The binder covered a patch on a jacalin-type lectin domain from barley (Hordeum vulgare subsp. vulgare), where strands from near the two ends of the chain lie together, edged by loops. That surface mixes aliphatic and aromatic side chains with polar groups and exposed backbone. Every structure and binding outcome described here came from computational prediction rather than experiment.

The target sequence was: MSKPVKIGLWGGVGGQPRDVKHAPHRLARVEISGADAIHSIKFTYEDHAGDQHVEGAWGAPSGNKHTLDLEDTEYVTEISGTYGRWGSVSSIVTSLKFVTNNGQTIECGSAGSGGSFHVPVTHGGQITGFFGRVGDLIDAIGIYVLP

The starting design, a helical minibinder of 85 residues, was: QQEDEDLSEEERQARLMQYKKDRIQLMAMIYYAVKEDDEDAEILLKVFGINKEDYERFKKFMEKNSDKFQGPDDFEQVLYEYISQ

At the outset, the binder's second helix laid Met29 across target Ile7, Gly8 and Trp10, with Leu26 against target Val119. From the third helix, Val47 hydrogen-bonded to target Thr122, and Phe48 sat among target Ile7, Val119, Val121 and Val145. Each round mutated the best design so far, the baseline, and was compared with it.

In the first round, F48S was predicted to weaken binding. The phenyl ring had been nestled in that aliphatic cluster, whereas serine only grazed target Pro120 and Thr122. A small polar side chain probably left the hydrophobic patch poorly covered, and new contacts elsewhere, such as binder Ala33 with target Ile7, did not compensate. Phe48 stayed.

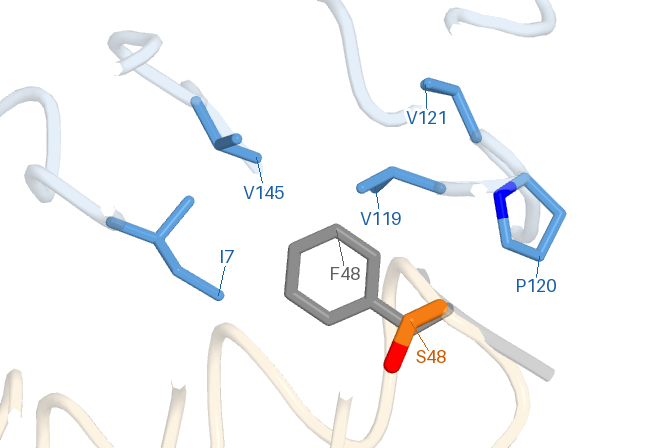
F48S beside target Ile7, Val119, Pro120, Val121 and Val145, with the old side chain gray, the new one orange and the target's residues blue. In every panel, a dashed line is a polar contact in that particular model; the text goes by what most predictions agree on, which may be fewer bonds.

Predicted affinity after I43A/G49N stood above that of the baseline, and both mutations were carried forward. Alanine, in the third helix, still met target Pro147 as isoleucine had. In the following loop, glycine had brushed target Thr122, and asparagine brushed His123 as well, while the backbone hydrogen bond between binder Lys46 and Thr122 disappeared. These contacts do not explain the gain, nor can either mutation be credited alone.

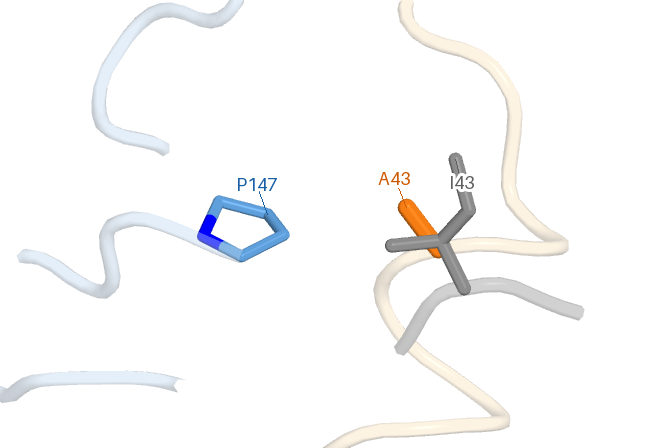
I43A with target Pro147.

The modelled effect of K46L on binding was neutral, so lysine remained. Both residues lay against target His123 and made the same backbone hydrogen bond to it, which suggests that lysine's charge mattered little here.

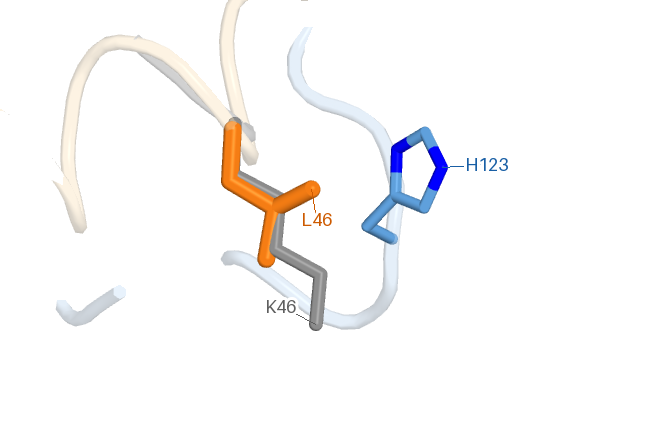
K46L with target His123.

Next came E76Y, which was expected to leave binding about the same. Glu76, in the fifth helix, had hydrogen-bonded to target Tyr83 in the starting model, but had no stable contact in this baseline. Tyrosine found none either and was not kept.

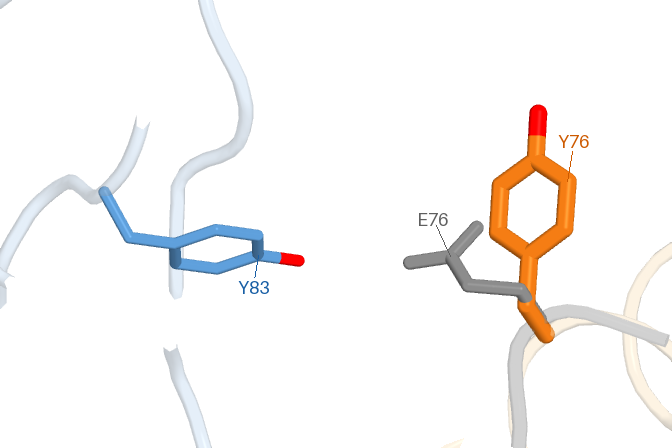
E76Y with target Tyr83.

What D22E did to predicted binding was strengthen it. Aspartate, on the second helix, had only skimmed target Ser116, Phe117 and His118. Glutamate lay against that whole stretch and hydrogen-bonded to Ser116 and His118, presumably because the extra methylene brought its carboxylate within reach. Nearby, binder Gln25 exchanged a hydrogen bond to target Trp10 for one to Tyr83, and Lys46 regained its backbone bond to Thr122. Glu22 joined the baseline.

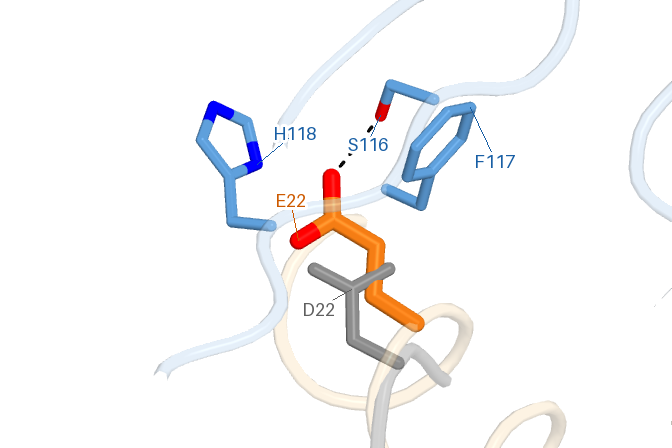
D22E with target Ser116, Phe117 and His118.

In the sixth round, M29D/D40E was predicted to weaken binding and was dropped. Methionine had spanned target Ile7, Gly8, Leu9 and Trp10; aspartate retained Ile7 and hydrogen-bonded to the Gly8 backbone, but gave up the rest. Binder Glu22 also lost target Ser116. Asp40 had had no stable partner, and glutamate came only slightly into contact with target Lys3. A short, charged residue on a largely nonpolar surface seems the likelier culprit, though the mutations came together.

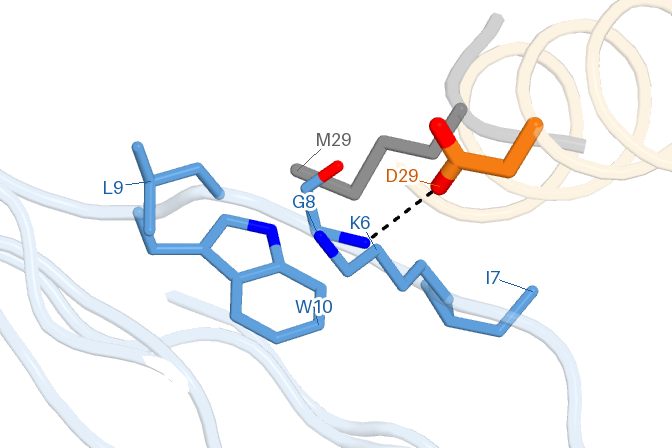
M29D with target Lys6, Ile7, Gly8, Leu9 and Trp10.

Computed affinity after F48L/D73Q was about level with the baseline, which was retained. Phenylalanine had contacted target Ile7, Val119 and Val145, and leucine held only Val145; loop position 73 had no consistent contact either way. Set beside the serine result, this suggests that a fairly large hydrophobic side chain at position 48 could serve without being aromatic.

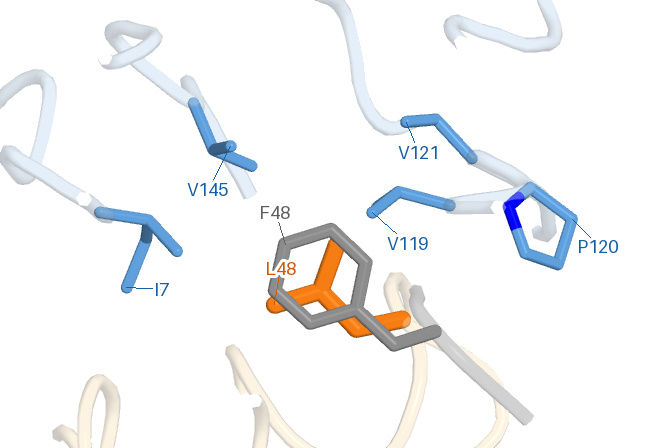
F48L with target Ile7, Val119, Pro120, Val121 and Val145.

The predicted effect of V47L was neutral, and valine stayed. Leucine preserved the backbone hydrogen bonds to target Thr122 and the contacts with Val121, Gly125 and Pro147, and also reached Val145. Binder Leu44, however, lost its hold on target Val5, Val145 and Pro147, so the larger residue may simply have traded contacts with its neighbor.

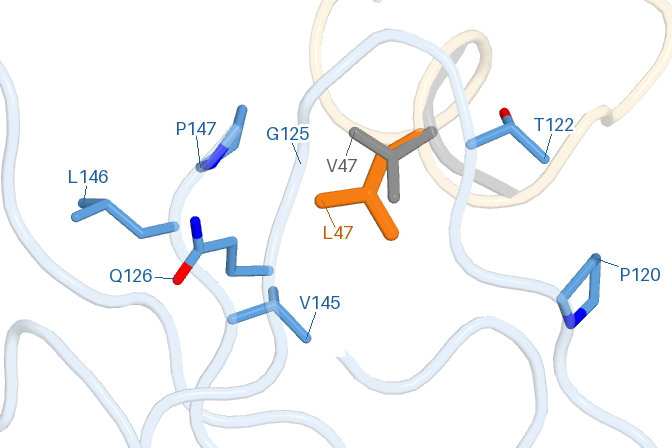
V47L with target Pro120, Thr122, Gly125, Val145 and Pro147.

Then came E36D/D40E, which left modelled binding essentially alone and was not adopted. Loop position 36 had no lasting target contact with either acid. At position 40, glutamate reached target Val5 where aspartate had not, but that brought no evident benefit in this pair.

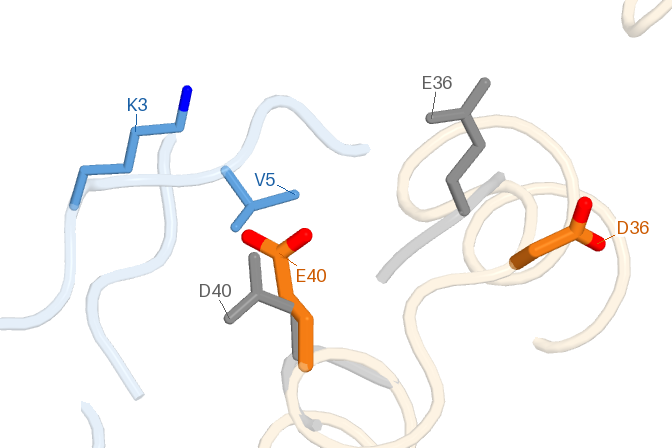
D40E and E36D with target Lys3 and Val5.

A43V/N49F likewise left predicted binding much as it was, and the baseline stood. Valine met target Pro147 just as alanine did. Asn49, by now hydrogen-bonded to target Thr122, gave way to a ring that only glanced off Pro120 and Thr122, and binder Leu44 again lost Val5, Val145 and Pro147. The contacts do not show why those losses cost so little.

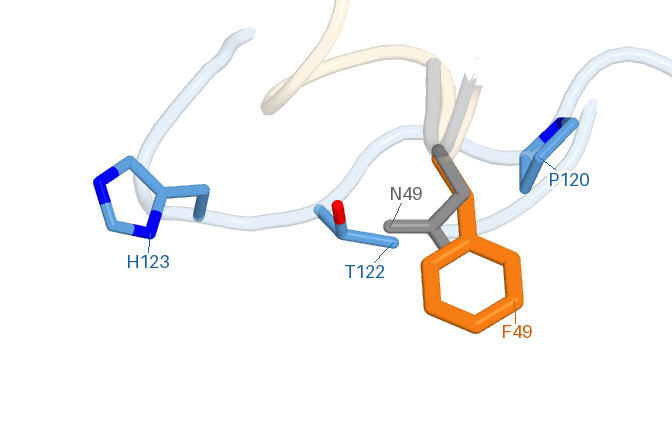
N49F with target Pro120, Thr122 and His123.

In the eleventh round, Q18R/A33F was predicted to weaken binding greatly and was discarded. Both sites lay on the second helix. Arginine still touched target Ser116 but lacked glutamine's hydrogen bond to it. Alanine had sat lightly against target Val5, Lys6 and Ile7, whereas phenylalanine pressed on Gly8, and binder Met29 and Leu44 lost target Leu9 and Pro147, respectively. A ring crowding the close approach to the strand could be responsible, as could the lost bond.

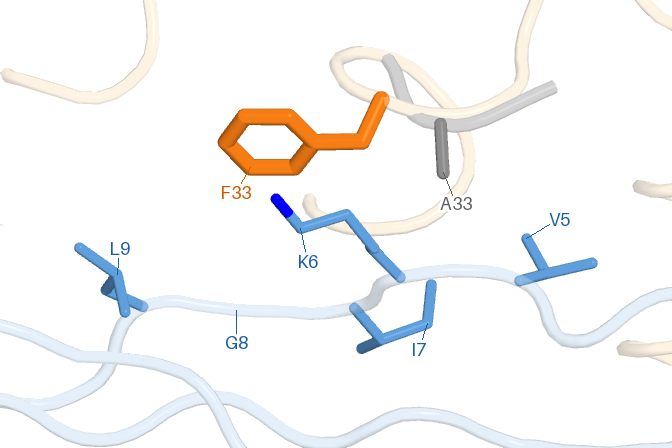
A33F with target Val5, Lys6, Ile7, Gly8 and Leu9.

Predicted affinity after E22Q/R23A fell below that of the baseline, and neither mutation was kept. Glutamine lost glutamate's hydrogen bonds to target Ser116 and His118 and barely reached that strand. Alanine removed arginine's faint contacts with target His118 and Pro120. Since glutamine is as long as glutamate, the carboxylate probably mattered as well as reach, although R23A may have contributed.

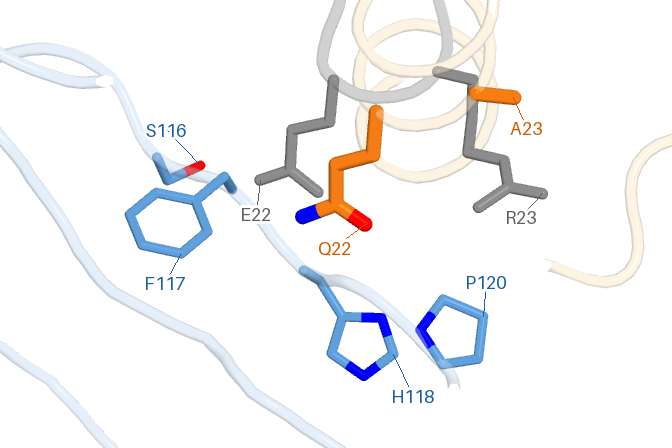
E22Q and R23A with target Ser116, Phe117, His118 and Pro120.

The computed effect of D40E/L79A was favorable, and the pair entered the baseline. Glu40 again reached target Val5, while position 79, in the fifth helix, had no stable contact before or after. Binder Phe75 now settled against target Trp10 and Tyr83, and Glu22 added a hydrogen bond to the His118 backbone, though Gln25 lost Tyr83 and Met29 lost Leu9. As D40E had brought no gain in its earlier pairings, trimming Leu79 may have let the helix seat differently, but L79A was never tested alone.

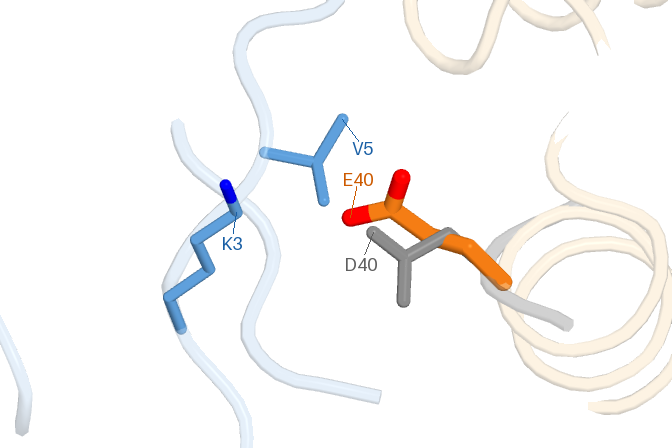
D40E with target Lys3 and Val5.

R23Q/M29D followed, and was expected to make binding much worse, so it was set aside. Glutamine lost arginine's slight contact with target Pro120. Asp29 again hydrogen-bonded to the Gly8 backbone and kept Ile7 while abandoning Trp10, and binder Glu22 came away from target Ser116 and Phe117. A similar pattern with different partner mutations strengthened the suspicion that aspartate at position 29 unsettled the second helix's fit.

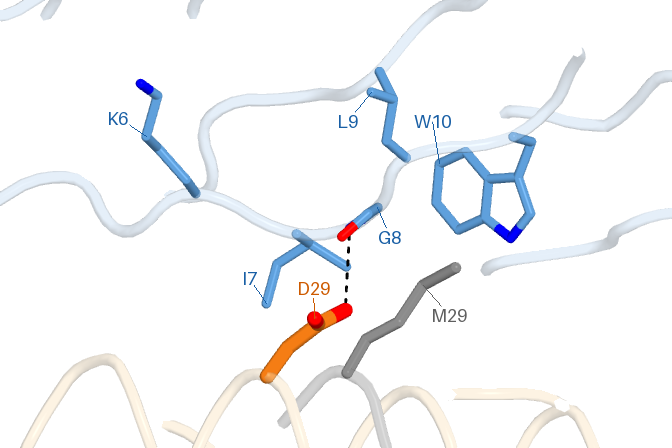
M29D with target Lys6, Ile7, Gly8, Leu9 and Trp10.

What I30F/F48W did to predicted binding was weaken it sharply, and the baseline held. Position 30 only grazed target Ile7 with either residue, and tryptophan touched Ile7, Val119 and Val145 as phenylalanine had. Binder Glu22 lost its bond to the His118 backbone and Glu40 left Val5, but hydrogen bonds appeared from Glu40 to the target's Lys3 backbone and from Asn49 to Thr122. The contacts hardly account for so large a drop; the combined bulk may have strained the fit.

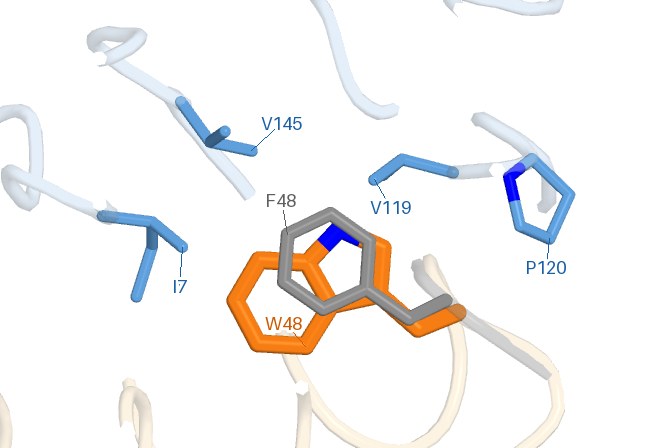
F48W with target Ile7, Val119, Pro120 and Val145.

In the sixteenth round, M29L/E76L was predicted to leave binding about unchanged and was not retained. Leucine covered target Ile7, Gly8 and Trp10 as methionine had, consistent with a need for nonpolar bulk there. Glu76 had regained its hydrogen bond to target Tyr83; leucine kept only the side-chain packing, and binder Phe75 lost Tyr83, at no apparent net cost.

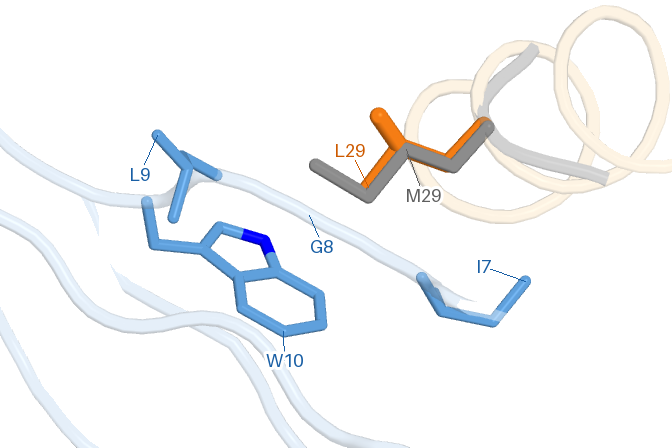
M29L with target Ile7, Gly8, Leu9 and Trp10.

Modelled affinity after E40K/E76K stood roughly level with the baseline, so both glutamates stayed. Lys40 still rested against target Val5, and Lys76 against Tyr83, though without the hydrogen bond. Tolerance of this double charge reversal suggests that these contacts relied mainly on the aliphatic stems of the side chains.

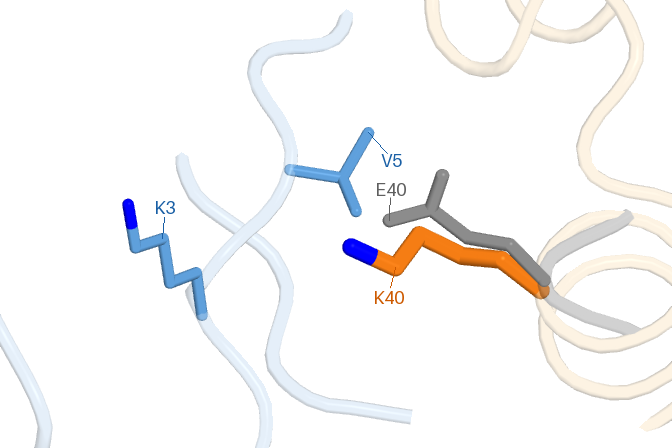
E40K with target Lys3 and Val5.

The best design overall emerged from the thirteenth round and carried D22E/D40E/I43A/G49N/L79A. It was predicted to bind far better than the starting design, with a confidently modelled interface.

Its sequence was: QQEDEDLSEEERQARLMQYKKERIQLMAMIYYAVKEDDEEAEALLKVFNINKEDYERFKKFMEKNSDKFQGPDDFEQVAYEYISQ

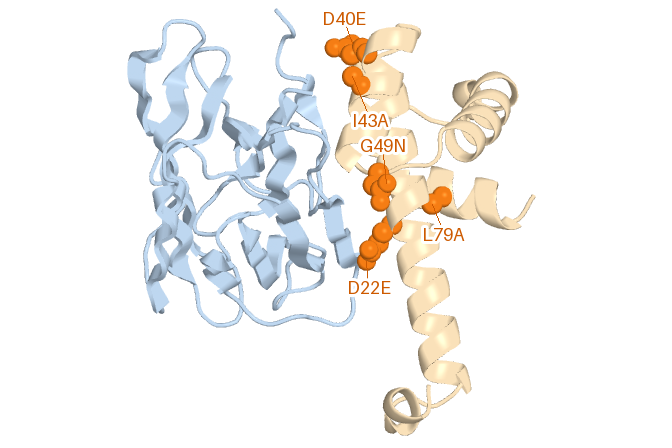
The whole final complex, with the target pale blue, the binder pale orange and the side chains that differ from the start as orange spheres.

Taken together, the predictions favored a hydrophobic center flanked by specific hydrogen bonds. The clearest preference was for glutamate at binder position 22, engaging target Ser116 and His118, with Gln18 also bonding to Ser116. Position 29 suited methionine or leucine over target Ile7, Gly8 and Trp10, and position 48 suited phenylalanine or leucine in the aliphatic patch around Val145. Binder Leu26, Leu44 and Phe75 extended the nonpolar cover. Positions 46 and 47 held target Thr122 and His123 through backbone hydrogen bonds and each accepted leucine, while positions 40 and 76 tolerated either charge. The small alanines at 43 and 79, like Asn49, were favored only as parts of pairs.

The predictions argued against serine at position 48 and, on the evidence of paired mutations, against aspartate at 29 or glutamine at 22. They also disfavored the bulkier combinations Q18R/A33F and I30F/F48W, suggesting that this surface is best covered by side chains that fill it without crowding it.